Client: This site on the preprotein translocase subunit SecB mixes a strand, a proline-rich loop and charged side chains. How can a minibinder cover the nonpolar parts while satisfying the polar groups among them?

The target is: MLQIKPVKFRLKALEIADASDVDLELGDKKLSLSVEALRITDNLVEIALHLRLLHDEGMGMKVNYAVEFEVKNEKVAEFIVTDETLQDTFMQVNAPAIAYPFLRAFVATVCTNSGLNPLMLPPVNFQAMFNARQKNGPVPAQKSAIIEVN

The 86-residue starting binder is: SKLLKPNWSLYYIDDEGDLASVIVVADEYSEEYEEQFKKLLDYIKEKFPDVDPSIFKDKDMGQLALSVVAPDEETADELYDYLKNN

Consultant: Each step tests that against the working design, the best so far. All structures and binding outcomes here are computed, and none is measured.

Client: Step 1 is A65K. The binder's A65, in strand 4, just grazes target P123.

Consultant: Predicted affinity is much lower. No reliable pose emerges, so I can only infer that a long, charged lysine fits poorly against the proline loop.

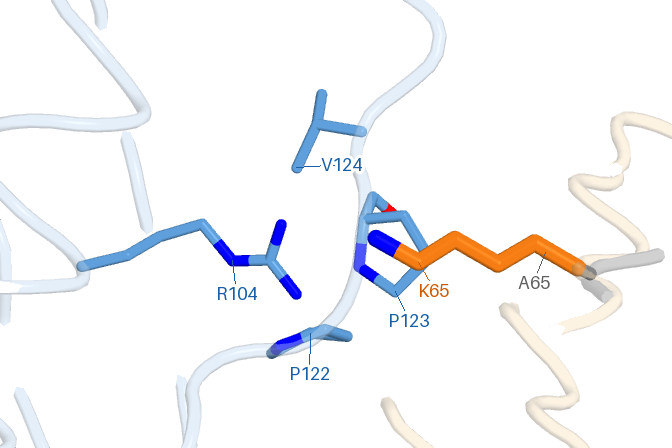
A65K overlaid on the earlier pose, with the old side chain gray, the new one orange, and target R104, P122, P123 and V124 blue. Dashes in these pictures mark polar contacts in a single prediction; the text follows the consensus of the predictions, so the two can differ.

Client: What about I23M+Q63M? Binder I23 in strand 2 brushes target P123, and Q63 in strand 4 brushes R104 and P123.

Consultant: The pair is predicted to impair binding severely. The binder's placement is uncertain; flexible methionines may fit poorly around P123, but neither can be singled out.

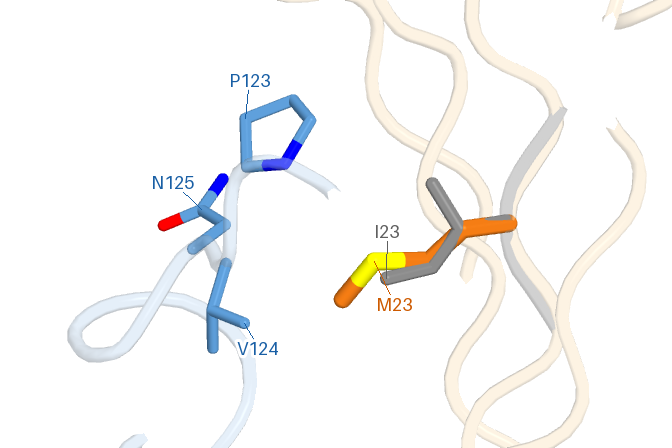
I23M overlaid on the earlier pose, near target P123, V124 and N125.

Client: Step 3 is F56R, in strand 3, where the phenylalanine rests against target P123, V124 and N125.

Consultant: This is expected to be a weaker binder. There is no dependable pose, but charged arginine is probably a poor substitute for a nonpolar ring covering that loop.

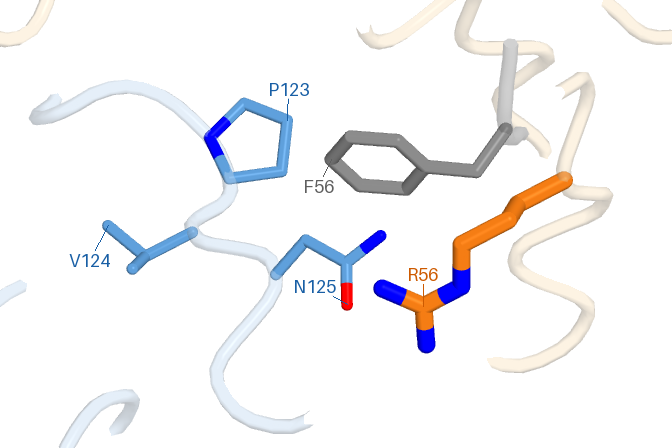
F56R with target P123, V124 and N125.

Client: And Y12D+Q63I? Binder Y12, in strand 1, lies against target K29, while Q63 lightly touches R104 and P123.

Consultant: Together they are predicted to be harmful. The geometry is unresolved, so the cost could come from removing the ring, adding a branched side chain at 63, or both.

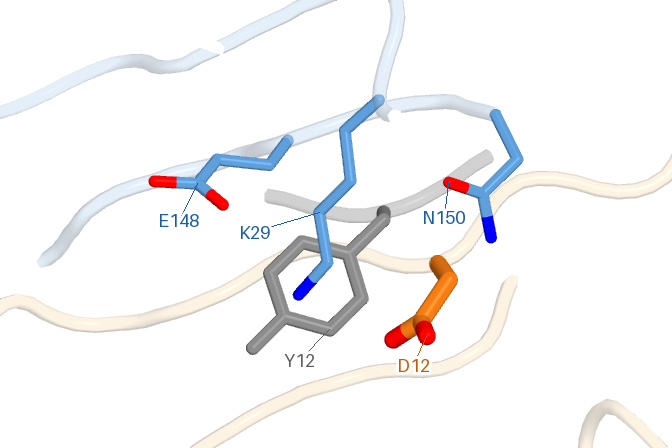
Y12D with target K29, E148 and N150.

Client: Next comes V25G+D81E. Binder V25 in strand 2 contacts target P123, and D81 in helix 2 sits near the similarly charged D28.

Consultant: Predicted affinity is lower, with no trustworthy pose. Glycine may sacrifice packing and loosen the strand, while glutamate keeps the negative charge.

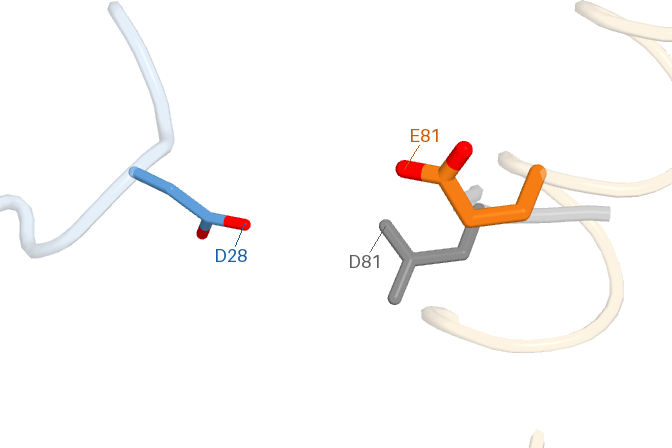
D81E with target D28.

Client: Step 6 is G17D. This binder loop glycine only skims target K143.

Consultant: It is predicted to improve binding greatly, and the variant becomes the working design. The binder shifts, with D17 just reaching target R133. Attraction to that arginine may help, though so faint a contact hardly explains the gain.

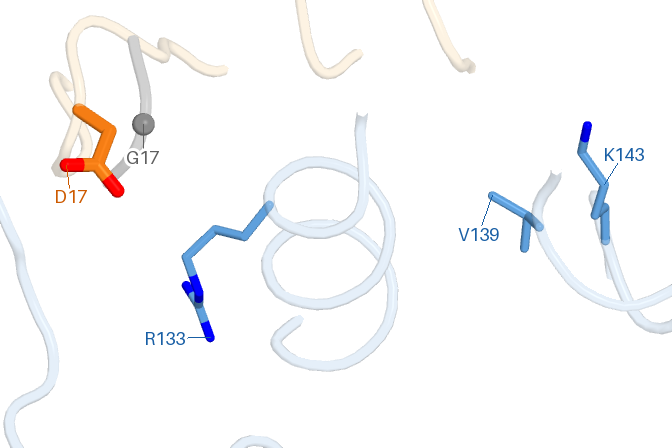
G17D with target R133, V139 and K143.

Client: What of D15S+V25A? Binder D15, in strand 1, now grazes target L33, M129 and R133, and V25 rests on P123.

Consultant: Predicted affinity is much higher, so both changes carry forward. In a shifted pose, S15 hydrogen-bonds to the backbone of target L33, and A25 still meets P123. Binder I23 settles onto P123, M61 onto R104, and D52 forms a salt bridge with K135, although Q63 loses a hydrogen bond to R104. Smaller side chains may allow closer seating, but the credit cannot be divided.

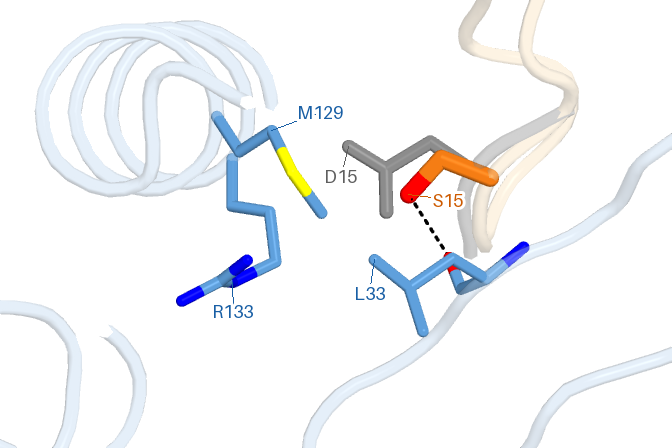
D15S with target L33, M129 and R133.

Client: Step 8 is Y11F, removing the hydroxyl from a strand 1 tyrosine that lies on target P122.

Consultant: That is predicted to be very harmful. F11 touches target L31 and P122, but the binder moves: its I13 trades P122 for L33, its D14 loses a backbone hydrogen bond with L31, and its E16 approaches the negative E36. The hydroxyl may help keep the strand aligned, though no partner for it is evident.

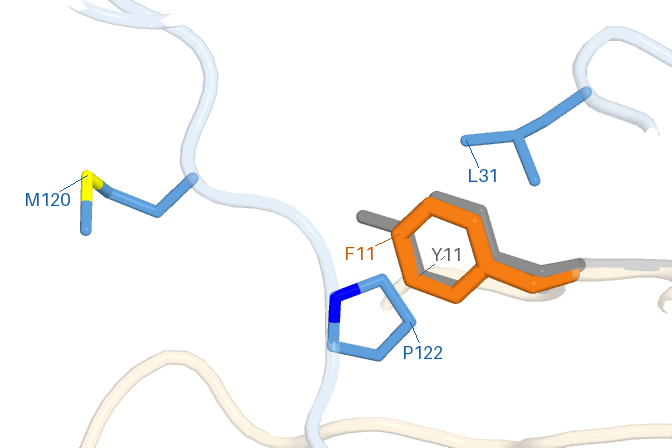
Y11F with target L31, M120 and P122, the old binder overlaid on the new pose.

Client: How does F56Y+D58E fare? In strand 3, F56 covers target P123 through N125, while D58 touches P123 and forms a salt bridge with R104.

Consultant: The variant is expected to be a far weaker binder. The pose moves, Y56 retains only P123, and E58 finds no lasting partner. Binder D14 again loses its backbone bond to L31. Perhaps this patch cannot accommodate the added hydroxyl, the longer acid, or both.

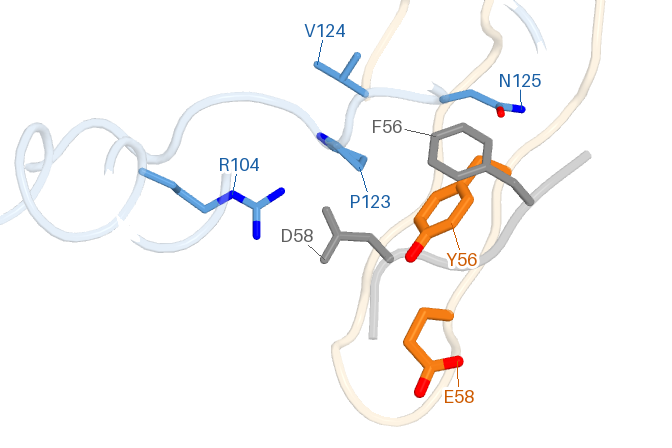
F56Y+D58E with target R104, P123, V124 and N125.

Client: Step 10 is Y12E+I13A, in strand 1. Y12 leans on target K29, and I13 on L31 and P122.

Consultant: Predicted affinity is far lower. Binder E12 and E73 gain salt bridges to K29, but A13 scarcely reaches L31, D14 leaves S32, and S15 loses its bond to L33. The new charge pairs apparently cannot make up for lost packing.

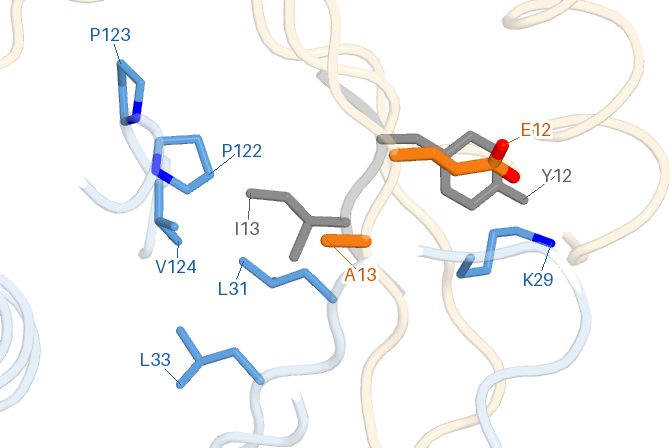
Y12E+I13A with target K29, L31, L33 and P122 through V124.

Client: Then E16Y+D58E? Binder E16, in strand 1, brushes target S34, V35 and R133, and D58 pairs with R104 beside P123.

Consultant: These changes are predicted to impair binding greatly, and no clear pose results. Both variants containing D58E fare poorly, which casts suspicion on the longer acid without isolating it.

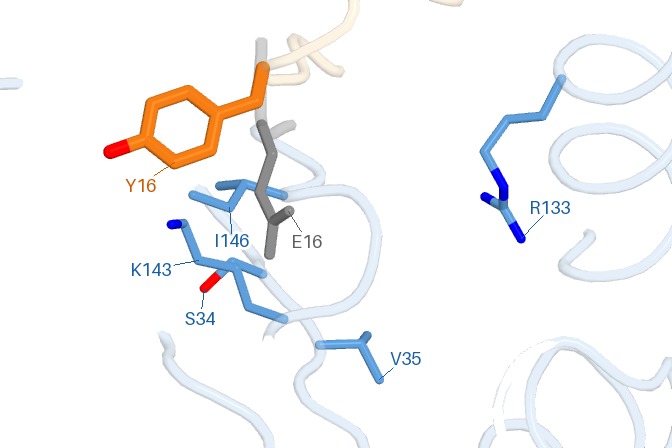
E16Y with target S34, V35, R133, K143 and I146.

Client: Step 12 is I13L+P71K. I13 contacts target L31 and P122, while P71, in a binder loop, has no consistent target partner.

Consultant: The combination is predicted to be helpful and enters the working design. L13 spans target L31, S32, L33 and V124. Binder V69 gains M129 and E73 pairs with K29, though S15 gives up its bond to L33. Leucine's different branching may suit this nonpolar patch; K71 makes no steady contact, but could contribute indirectly.

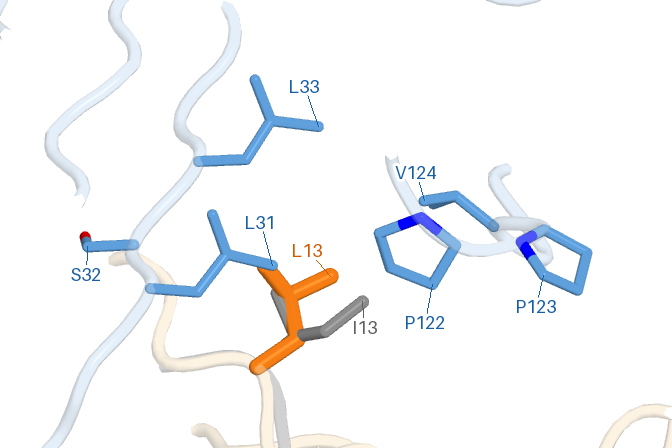
I13L with target L31 through L33 and P122 through V124.

Client: What happens with Y12D+S54T? Y12 still lies along target K29, and S54, in strand 3, hydrogen-bonds to N125.

Consultant: A much weaker binder is expected. D12 forms a salt bridge with K29, while T54 hardly touches N125. Losing the ring may matter, or threonine's extra methyl may disrupt the hydrogen bond.

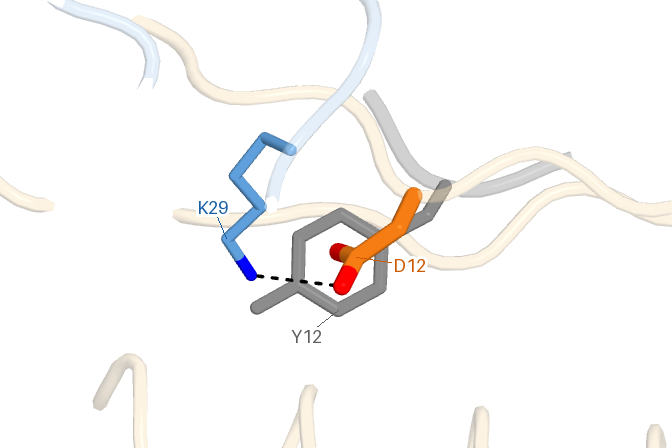
Y12D with target K29.

Client: Step 14 is E16D+D58K. Binder E16 now contacts target S34 and pairs with R133, as D58 does with R104.

Consultant: This is predicted to be severely harmful. The shorter D16 only grazes S34 and V35, leaving R133 to binder D17. K58 touches target V149 and N150 instead of R104, and binder I23 comes off P123. Reduced reach and repulsion from R104 are both plausible causes.

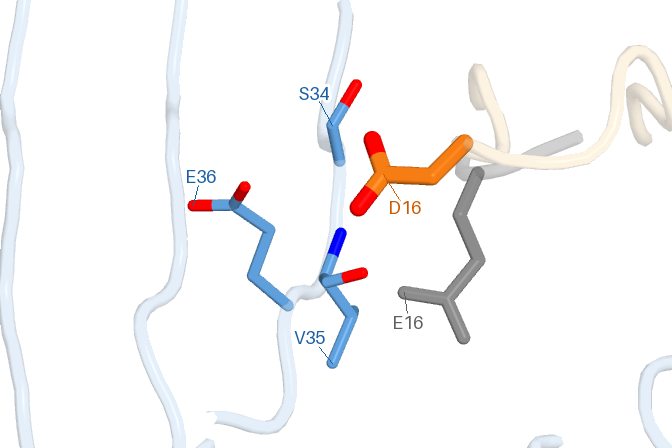
E16D with target S34, V35 and E36, the old binder overlaid on the new pose.

Client: And L13M alone? The leucine sits against target L31, S32, L33 and V124.

Consultant: It is predicted to be harmless, with no clear gain, so the working design keeps leucine. M13 holds L31, L33 and V124 and exchanges S32 for M129, while binder D14 slips off K29. Methionine seems to supply comparable nonpolar bulk.

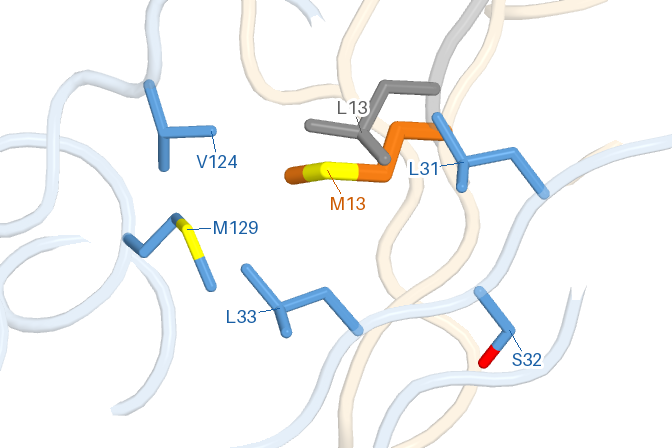
L13M with target L31, S32, L33, V124 and M129.

Client: Step 16 is D60I+E73R. Binder loop residue D60 touches target P101 and pairs with R104. E73, in helix 2, pairs with K29 but sits near D28.

Consultant: Predicted affinity is lower. I60 keeps only P101, R73 merely skims D28 and K29, and binder E16 loses packing against R133. The lost salt bridges probably outweigh any relief from repulsion by D28.

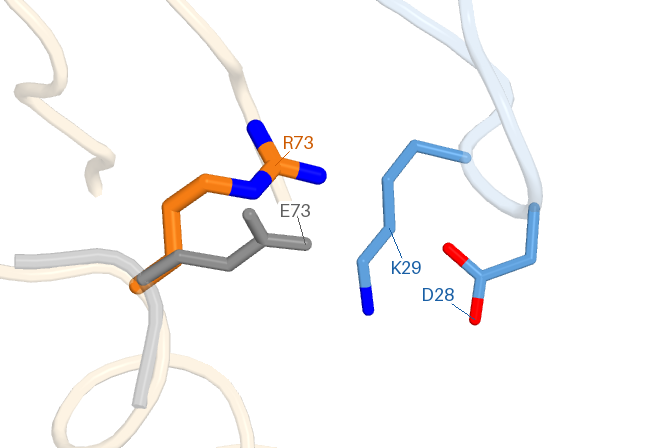
E73R with target D28 and K29.

Client: Which design comes out best overall?

Consultant: The one from step 12, carrying I13L+D15S+G17D+V25A+P71K. Its predicted affinity is much higher than the starting binder's, and its interface is modelled with confidence.

Its sequence is: SKLLKPNWSLYYLDSEDDLASVIVAADEYSEEYEEQFKKLLDYIKEKFPDVDPSIFKDKDMGQLALSVVAKDEETADELYDYLKNN

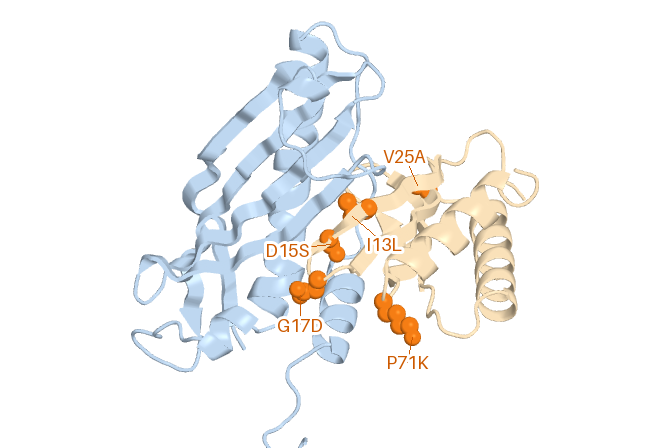
The whole final complex, with the target pale blue, the binder pale orange, and side chains that differ from the start as orange spheres.

Client: So what does this target want from a binder?

Consultant: The predictions favor a binder strand running along the target's, with binder D14 making backbone hydrogen bonds to L31 and L33. Beside it, position 13 suits leucine or methionine. Position 11, on target P122, prefers tyrosine to phenylalanine, and binder Y12 lies along K29.

Around target P123, they favor compact packing: alanines at binder positions 25 and 65, with I23, F56 and Q63 alongside, and S54 hydrogen-bonding to N125. Nonpolar binder L19 and V69 cover the target helix around A132.

They also favor acids facing the target's basic residues: binder D58 and D60 at R104, E16 at R133, and E73 and D77 at K29. Aspartate is preferred to glycine at 17, for reasons the contacts leave unclear.

They argue against lysine at 65 and arginine at 56. More tentatively, since these changes come in pairs, avoid acids at 12, alanine at 13, glycine at 25, and lengthening D58 or reversing its charge. A new salt bridge does not appear to be worth giving up close packing here.